The target was the NIF system FeS cluster assembly NifU N-terminal domain-containing protein from Bacillaceae.

Target sequence: MFNDTICEHFMNPRNIGELENPDYVVEIGNPICGDTVHMFLKVQERKITDVSYRAYGCSTSIATASIVSEVIKGKTFDDLKLITRDEVTEWLDELEPAQYHCIDIGLSILKQCSSPTQKSLKKKDFLVEGEGASQ

Starting binder sequence: QSKYQREVHEAQYVFGQRLFKVNMALKKAAKEGGMSKAEARRRFDAFEAENSREFQEYLQSPEFKAKIN

Backbone model:
């Protein structure tokens, strides 16, 4: 069964949608479930000023992305790198063993959103032709 | 994403909503004393298994196949 925190964030997701003119679009995949999370970030002076996301996949991935999207608002990239597994575990509240992968999803979102090497492909307004079409 | 992937994701969300609504109802019933926590857990596990089976059957249904054509 799911705790009240997971239920609330699945039924009433925070920051769901897309930002107009994001500085970064970050994709997080879960190869086991086939889940995909897209985080849309606005950044100023290495601080995340606005966040939205789209999530496709299992309900726990959707709820986890909602929780993380709220936490990262107003944080710097360096702040995100300092967030521990124990902190993510606390945000997700009491999980059952079958749900522990939510912690890994949360950590993966934080890692991908914190990387200074995630270039703003959209800032360049160029994509390499045939941007590695999914086929 | 392919049309197939979009329709699978939409179905995942619909079946997920069904599951979470049942979870919330069973937790409420157990909290209010109309059902034991153990009985609520047994009913949830049974519904989760049925919901998963129905999701897989939906993906093989004529209705789903029509949506991905």
């Amino acid at each position: 069964m799911f705790n009240d925190t997971i239920c609330e964030h699945f039924m009433n997701p925070r920051n769901i949608g897309e930002l107009e003119n994001p500085d970064y679009v970050v994709e997080i995949g879960n190869p086991i479930c086939g889940d995909t999370v897209h985080m849309f970030l606005k950044v100023q002076e290495r601080k995340i000023t606005d966040v939205s996301y789209r999530a496709y996949g299992c309900s726990t991935s959707i709820a986890t992305a909602s929780i993380v999207s709220e936490v990262i608002k107003g944080k710097t990239f360096d702040d995100l790198k300092l967030i521990t597994r124990d902190e993510v575990t606390e945000w997700l509240d009491e999980l059952e063993p079958a749900q522990y992968h939510c912690i890994d999803i949360g950590l993966s979102i934080l890692k991908q959103c914190s990387s200074p090497t995630q270039k703003s492909l959209k800032k360049k307004d160029f994509l390499v032709e045939g941007e590695g079409a999914s086929q | 994403q392919s049309k197939y992937q979009r329709e699978v994701h939409e179905a995942q969300y619909v079946f997920g909503q069904r599951l979470f609504k049942v979870n919330m109802a069973l937790k409420k019933a157990a909290k209010e004393g109309g059902m034991s926590k153990a009985e609520a857990r047994r009913r949830f596990d049974a519904f989760e298994a049925e919901n998963s089976r129905e999701f897989q059957e939906y993906l093989q249904s004529p209705e789903f196949k029509a949506k991905i054509n």

All structures and outcomes here were computed, with no binding measurements behind them.

The first variant carried F44D, in helix 2 of the binder, where Phe44 lay against target Met1 and Phe2. Once the binder acquired F44D, the complex was predicted to be less stable. No reliable pose emerged, but a small, charged aspartate was probably a poor partner for these hydrophobic side chains. The starting binder remained the working design.

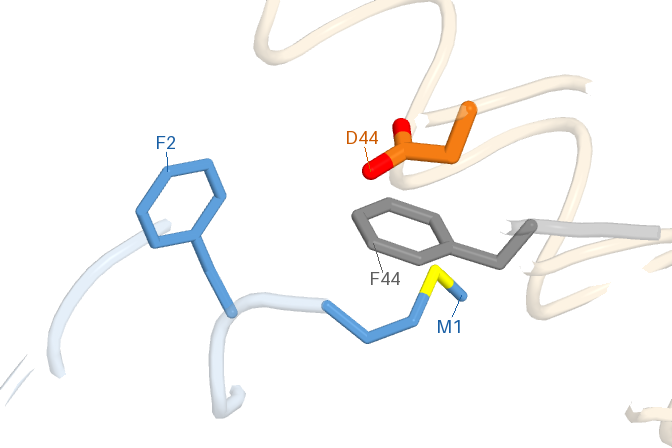
F44D is shown beside target Met1 and Phe2, with the old side chain in gray, the new one in orange and the target's residues in blue. Throughout, dashed lines are the polar contacts of just the one model drawn; only those that persist from model to model count as bonds in the text.

F44W put a larger aromatic ring in place of the same phenylalanine, next to target Met1 and Phe2. Basically, the edit pushed predicted binding downward. The binding arrangement was again uncertain. Since both aspartate and tryptophan fell short, the site seemed to need a particular size and shape as well as hydrophobicity, and Phe44 stayed.

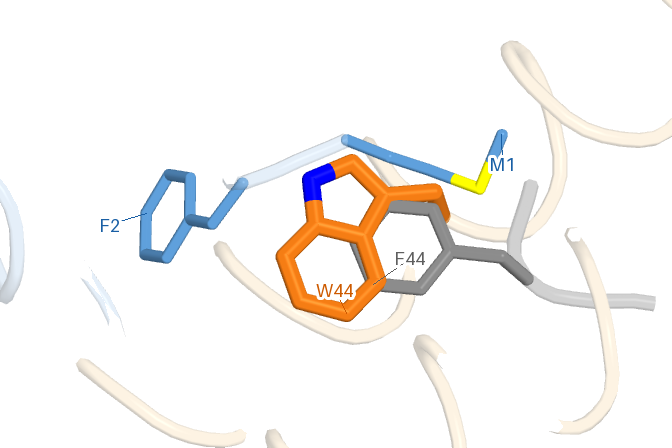
F44W is shown with target Met1 and Phe2.

N23Y changed helix 1, where binder Asn23 touched target Met1 and Phe2 and hydrogen-bonded to the Phe2 backbone. With N23Y applied, modelled binding was greatly reduced. The variant could not be placed with confidence and was dropped. A short amide can reach a backbone at close quarters, whereas a bulky tyrosine might have broken that bond and crowded the target's N-terminal loop.

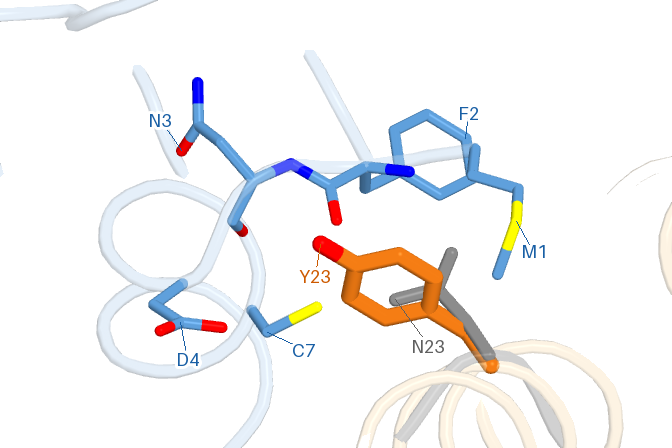
N23Y is laid onto the earlier design's pose, near target Met1, Phe2, Asn3, Asp4 and Cys7.

K21L/R41Y edited both helices. Binder Lys21 rested against target Met11, while binder Arg41 touched target Met1 and formed a salt bridge with Glu96. The computed verdict on this variant was an impaired binder. It gave no dependable pose and was set aside. Tyrosine could not have supplied the charge for the salt bridge, although the cost could have come from either edit.

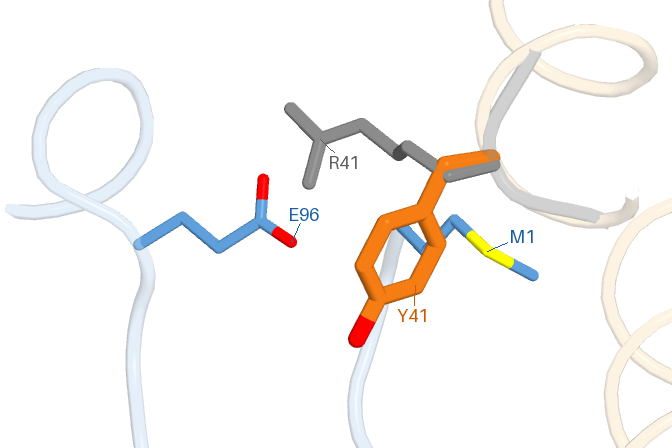
R41Y is shown near target Met1 and Glu96, with the variant laid onto the earlier design's pose.

F20R replaced Phe20, a helix 1 residue that sat among target Phe2, Ile6, Cys7, Phe10 and Ser59. When F20R was made, binding was expected to be far poorer. The new contacts could not be established. The likely difficulty was placing a charged group, which is costly to strip of water, in a largely nonpolar patch. The working design kept Phe20.

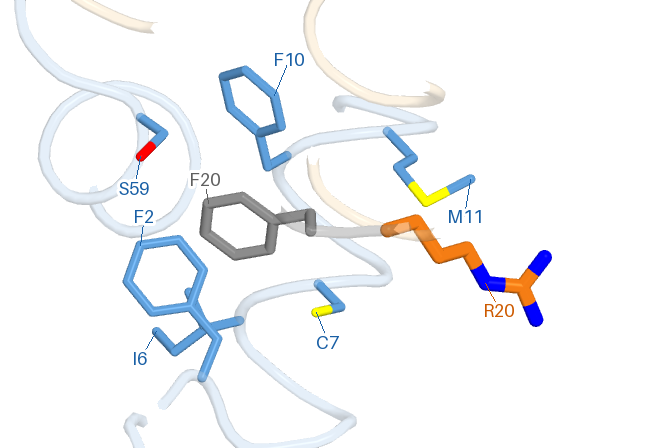
F20R is shown among target Phe2, Ile6, Cys7, Phe10, Met11 and Ser59.

M24L/K27M lay farther along helix 1. Binder Met24 touched target Cys7, and binder Lys27 touched target Met1, hydrogen-bonded to the Phe2 backbone and paired with Asp4. With both edits acquired, the complex was predicted to be about as stable as before. Leu24 still met Cys7, and Met27 lay against target Asn3. Binder Leu19 lost target Phe2, but binder Asn23 reached Cys7 and binder Lys31 took up the salt bridge to Asp4, perhaps offsetting the losses. Neither edit was retained.

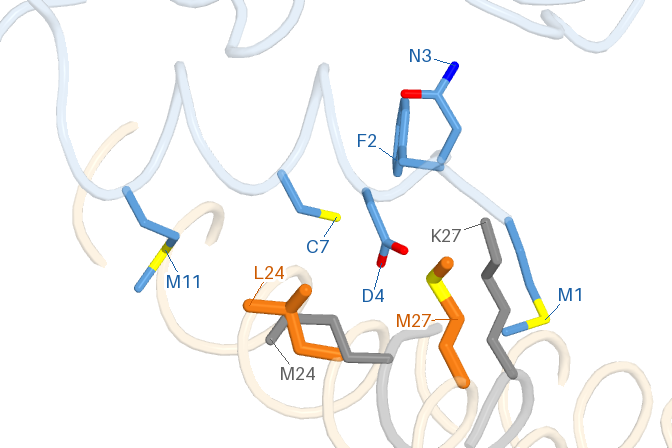
M24L/K27M is shown with target residues including Met1, Asn3, Asp4 and Cys7.

H9F altered the early part of helix 1, where binder His9 leaned on Tyr56 in a target strand. In essence, H9F pushed predicted binding upward. Phe9 contacted target Ala55 and Ile62 as well as Tyr56, and binder Tyr13 gained a hydrogen bond to the backbone of target Phe10. A nonpolar ring apparently suited this hydrophobic surface better than the polar imidazole. H9F entered the working design.

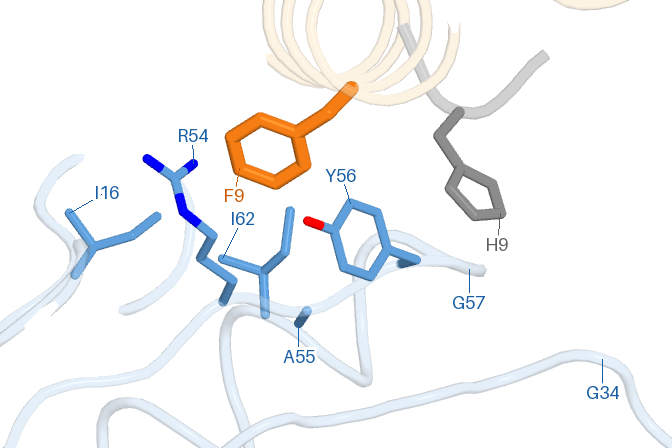
H9F is shown with target residues including Ala55, Tyr56 and Ile62.

R41I replaced the helix 2 arginine that lay along target Met1 and paired with Glu96. With R41I applied, computed binding was reduced. Ile41 kept the Met1 contact, but the salt bridge disappeared, as did the hydrogen bond from binder Tyr13 to target Phe10. Hydrophobic contact alone seemed an inadequate substitute for the charge pair, so Arg41 stayed.

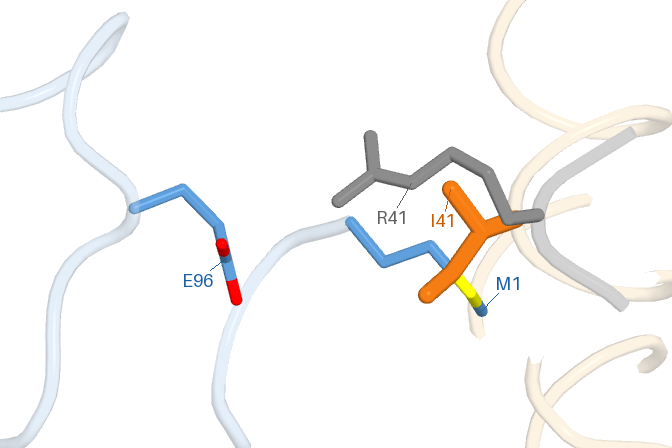
R41I is shown with target Met1 and Glu96.

F20W/N23Y enlarged two helix 1 residues. Binder Phe20 now touched target Phe2, Ile6, Cys7, Phe10, Met11 and Ser59, while binder Asn23 met target Met1 and Phe2 and bonded to the latter's backbone. The predicted verdict was a severely impaired binder. No trustworthy pose was found, and the pair was discarded. Because N23Y alone had already been very costly, the result said little about tryptophan at position 20.

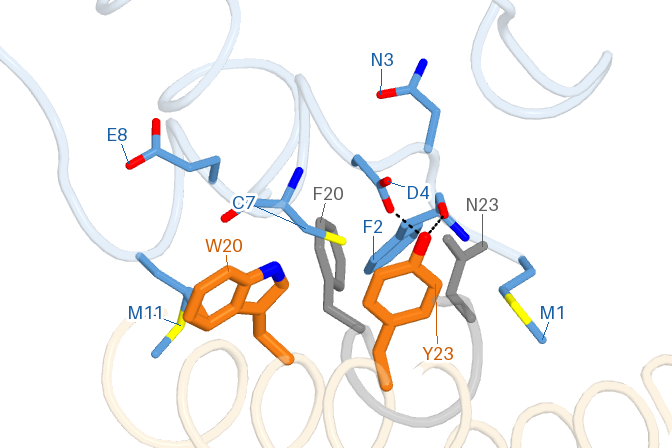
F20W/N23Y is shown with target residues including Met1, Phe2, Cys7 and Met11.

A40G removed the methyl group of binder Ala40, in helix 2, which only grazed target Met1. When this edit was made, binding was expected to be poorer. Gly40 still grazed Met1, and binder Gln12 gained a hydrogen bond to the backbone of target Gly57, so the contacts did not explain the decline. Glycine's flexibility may have weakened the helix. Ala40 was kept.

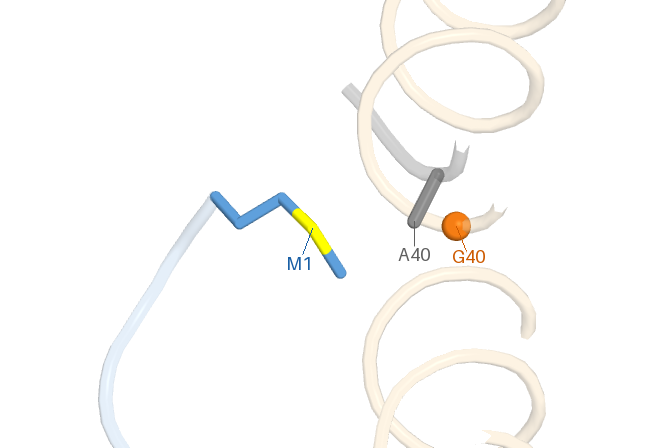
A40G is shown beside target Met1.

F20M exchanged the ring of binder Phe20, set among target Phe2, Ile6, Cys7, Phe10, Met11 and Ser59, for an unbranched thioether. Once the binder acquired F20M, the complex was predicted to be more stable. Met20 retained Phe2, Cys7, Phe10 and Met11 but no longer reached Ile6 or Ser59, so broader contact was not the explanation. Methionine, nonpolar unlike arginine and more pliable than a ring, possibly fitted with less strain. F20M joined H9F in the working design.

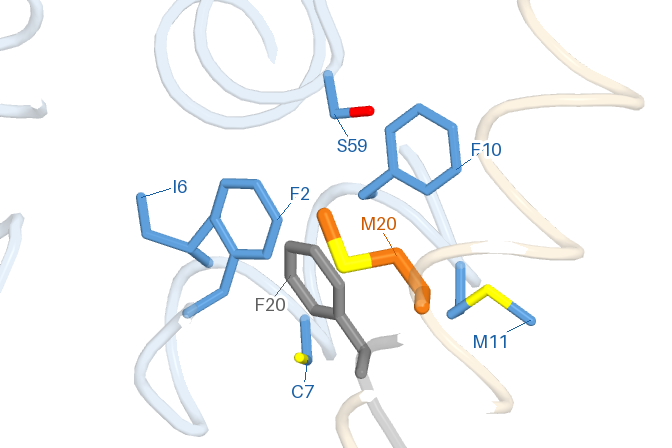
F20M is shown among target Phe2, Ile6, Cys7, Phe10, Met11 and Ser59.

Q17E introduced a negative charge in helix 1, where binder Gln17 lay across target Phe10 and Met11. Basically, it pushed modelled binding downward. Glu17 held on to Met11 but lost Phe10. As glutamine and glutamate are similar in shape, charge beside a hydrophobic surface was the probable cause, and the edit was left out.

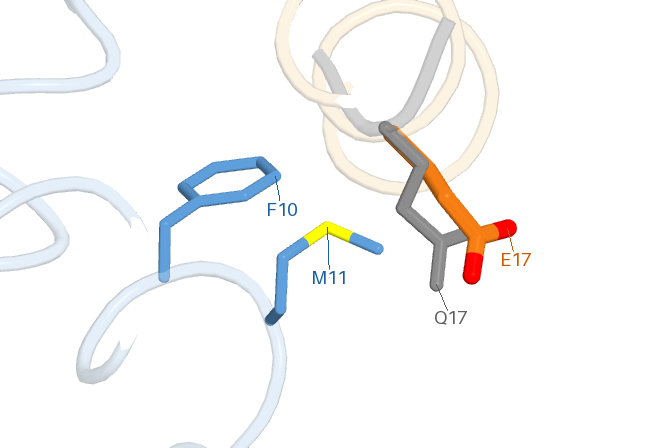
Q17E is shown with target Phe10 and Met11.

Q1M/Q17V combined an edit in the binder's N-terminal loop, where Gln1 just brushed target Asp125, with another at Gln17, beside target Phe10 and Met11. With both applied, predicted binding was enhanced. The pose shifted: binder Met1 settled against target Tyr56 and Val128, Val17 touched Phe10, and binder Tyr13 lost its hydrogen bond to the Phe10 backbone. Both edits put nonpolar side chains against nonpolar partners, which plausibly helped, but neither could be credited separately. Both passed into the working design.

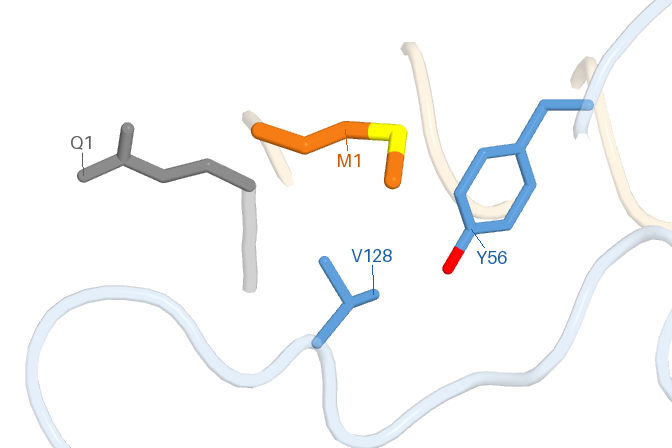
Q1M is shown with target Tyr56 and Val128.

K27L replaced the helix 1 lysine that touched target Met1, bonded to the Phe2 backbone and formed a salt bridge with Asp4. The computed verdict was a roughly equivalent binder. Leu27 kept only the Met1 contact, while binder Lys31 paired with Asp4, just as it had in M24L/K27M. This repetition suggested that a lysine one turn away could stand in for Lys27. The working design was unchanged.

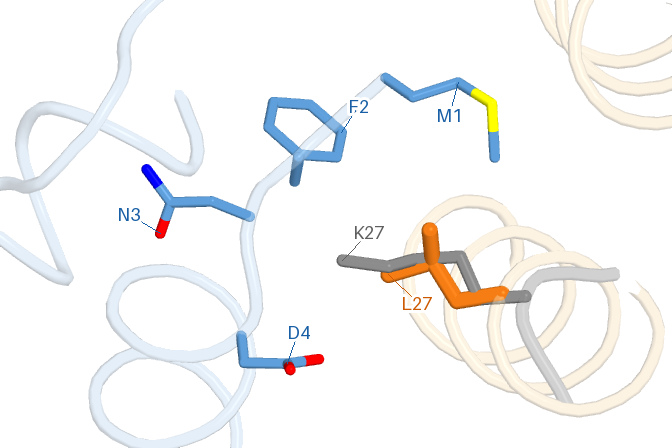
K27L is shown with target Met1, Phe2, Asn3 and Asp4.

K21R swapped one positive side chain for another in helix 1, where binder Lys21 rested on target Met11. When K21R was made, binding was expected to be comparable. Arg21 only skimmed Met11, but binder Val17 now reached that residue, which may have evened out the change. Lys21 remained.

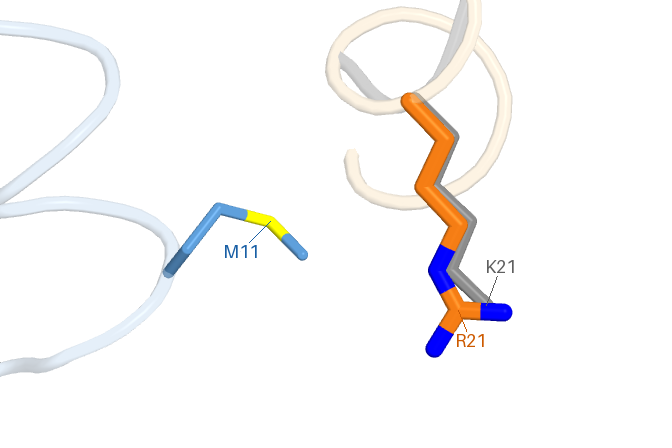
K21R is shown beside target Met11.

M1P/Q12L changed the binder's own Met1, which lay on target Tyr56 and Val128, and its helix 1 residue Gln12, which touched target Gly57. With these edits acquired, the complex was predicted to be less stable. Pro1 kept Tyr56 but lost Val128, Leu12 still met Gly57, and binder Val17 gained target Met11. Proline's shorter reach was a plausible cause, though a cost from Leu12 could not be excluded. Neither edit was adopted.

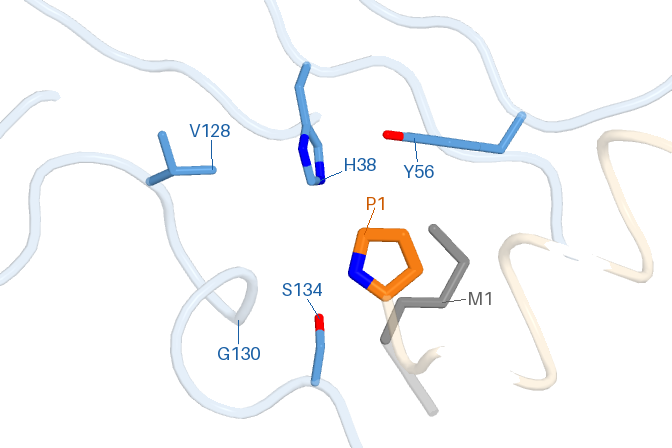
M1P is shown with target residues including Tyr56 and Val128.

R41I was tried again in the updated working design, whose Arg41 still touched target Met1 and paired with Glu96. In short, the edit pushed predicted binding downward. Ile41 again preserved the Met1 contact without the salt bridge. This time nothing was lost elsewhere, which strengthened the inference that the charge pair mattered, and Arg41 was retained.

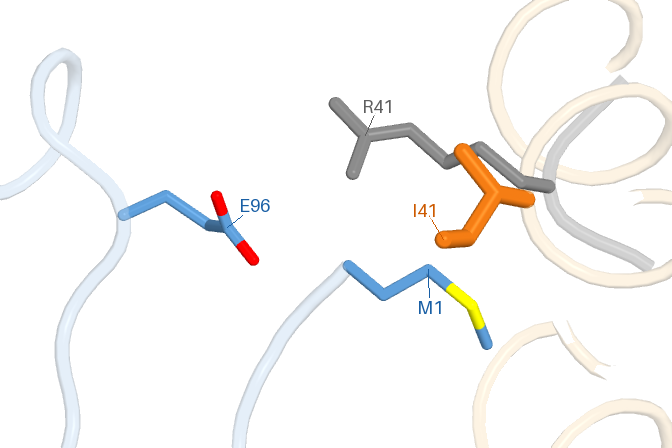
R41I is shown next to target Met1 and Glu96.

The best design overall carried Q1M/H9F/Q17V/F20M. It was predicted to bind far better than the starting binder, and its interface was modelled with confidence.

Final binder sequence: MSKYQREVFEAQYVFGVRLMKVNMALKKAAKEGGMSKAEARRRFDAFEAENSREFQEYLQSPEFKAKIN

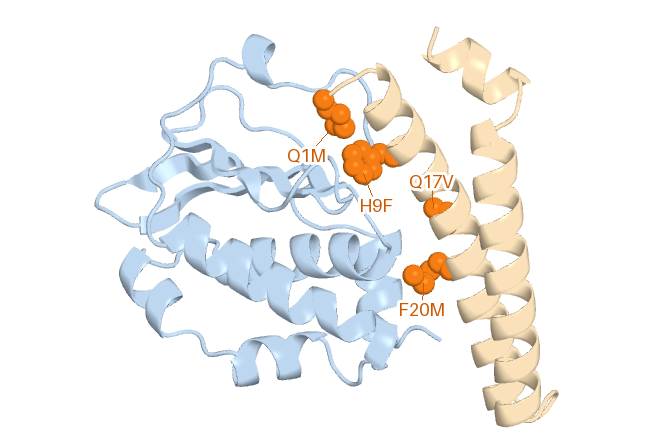
The whole final complex is shown with the target in pale blue, the binder in pale orange and the side chains that differ from the start as orange spheres.

Taken together, the predictions favored well-fitted nonpolar side chains on two target surfaces. On the patch formed by target Phe2, Cys7, Phe10 and Met11, binder position 20 did best as methionine, surrounded by Tyr13, Val17, Leu19, Lys21 and Met24. Around target Tyr56, binder position 9 preferred phenylalanine to histidine, and that ring ended up against target Gly34 and Tyr56. Binder Met1 extended this contact to target Val128, although its benefit was seen only together with Val17.

Near the target's N-terminus, the predictions favored binder Phe44 against target Met1 and Phe2, a compact Asn23 bonded to the Phe2 backbone, and a positive Arg41 paired with target Glu96. Binder position 27 tolerated a nonpolar residue, with Lys31 then meeting target Asp4, and position 21 accepted either lysine or arginine. The binder choices that the predictions argued against were, above all, arginine at 20 and tyrosine at 23, followed by aspartate or tryptophan at 44, glutamate at 17, glycine at 40 and loss of the positive charge at 41.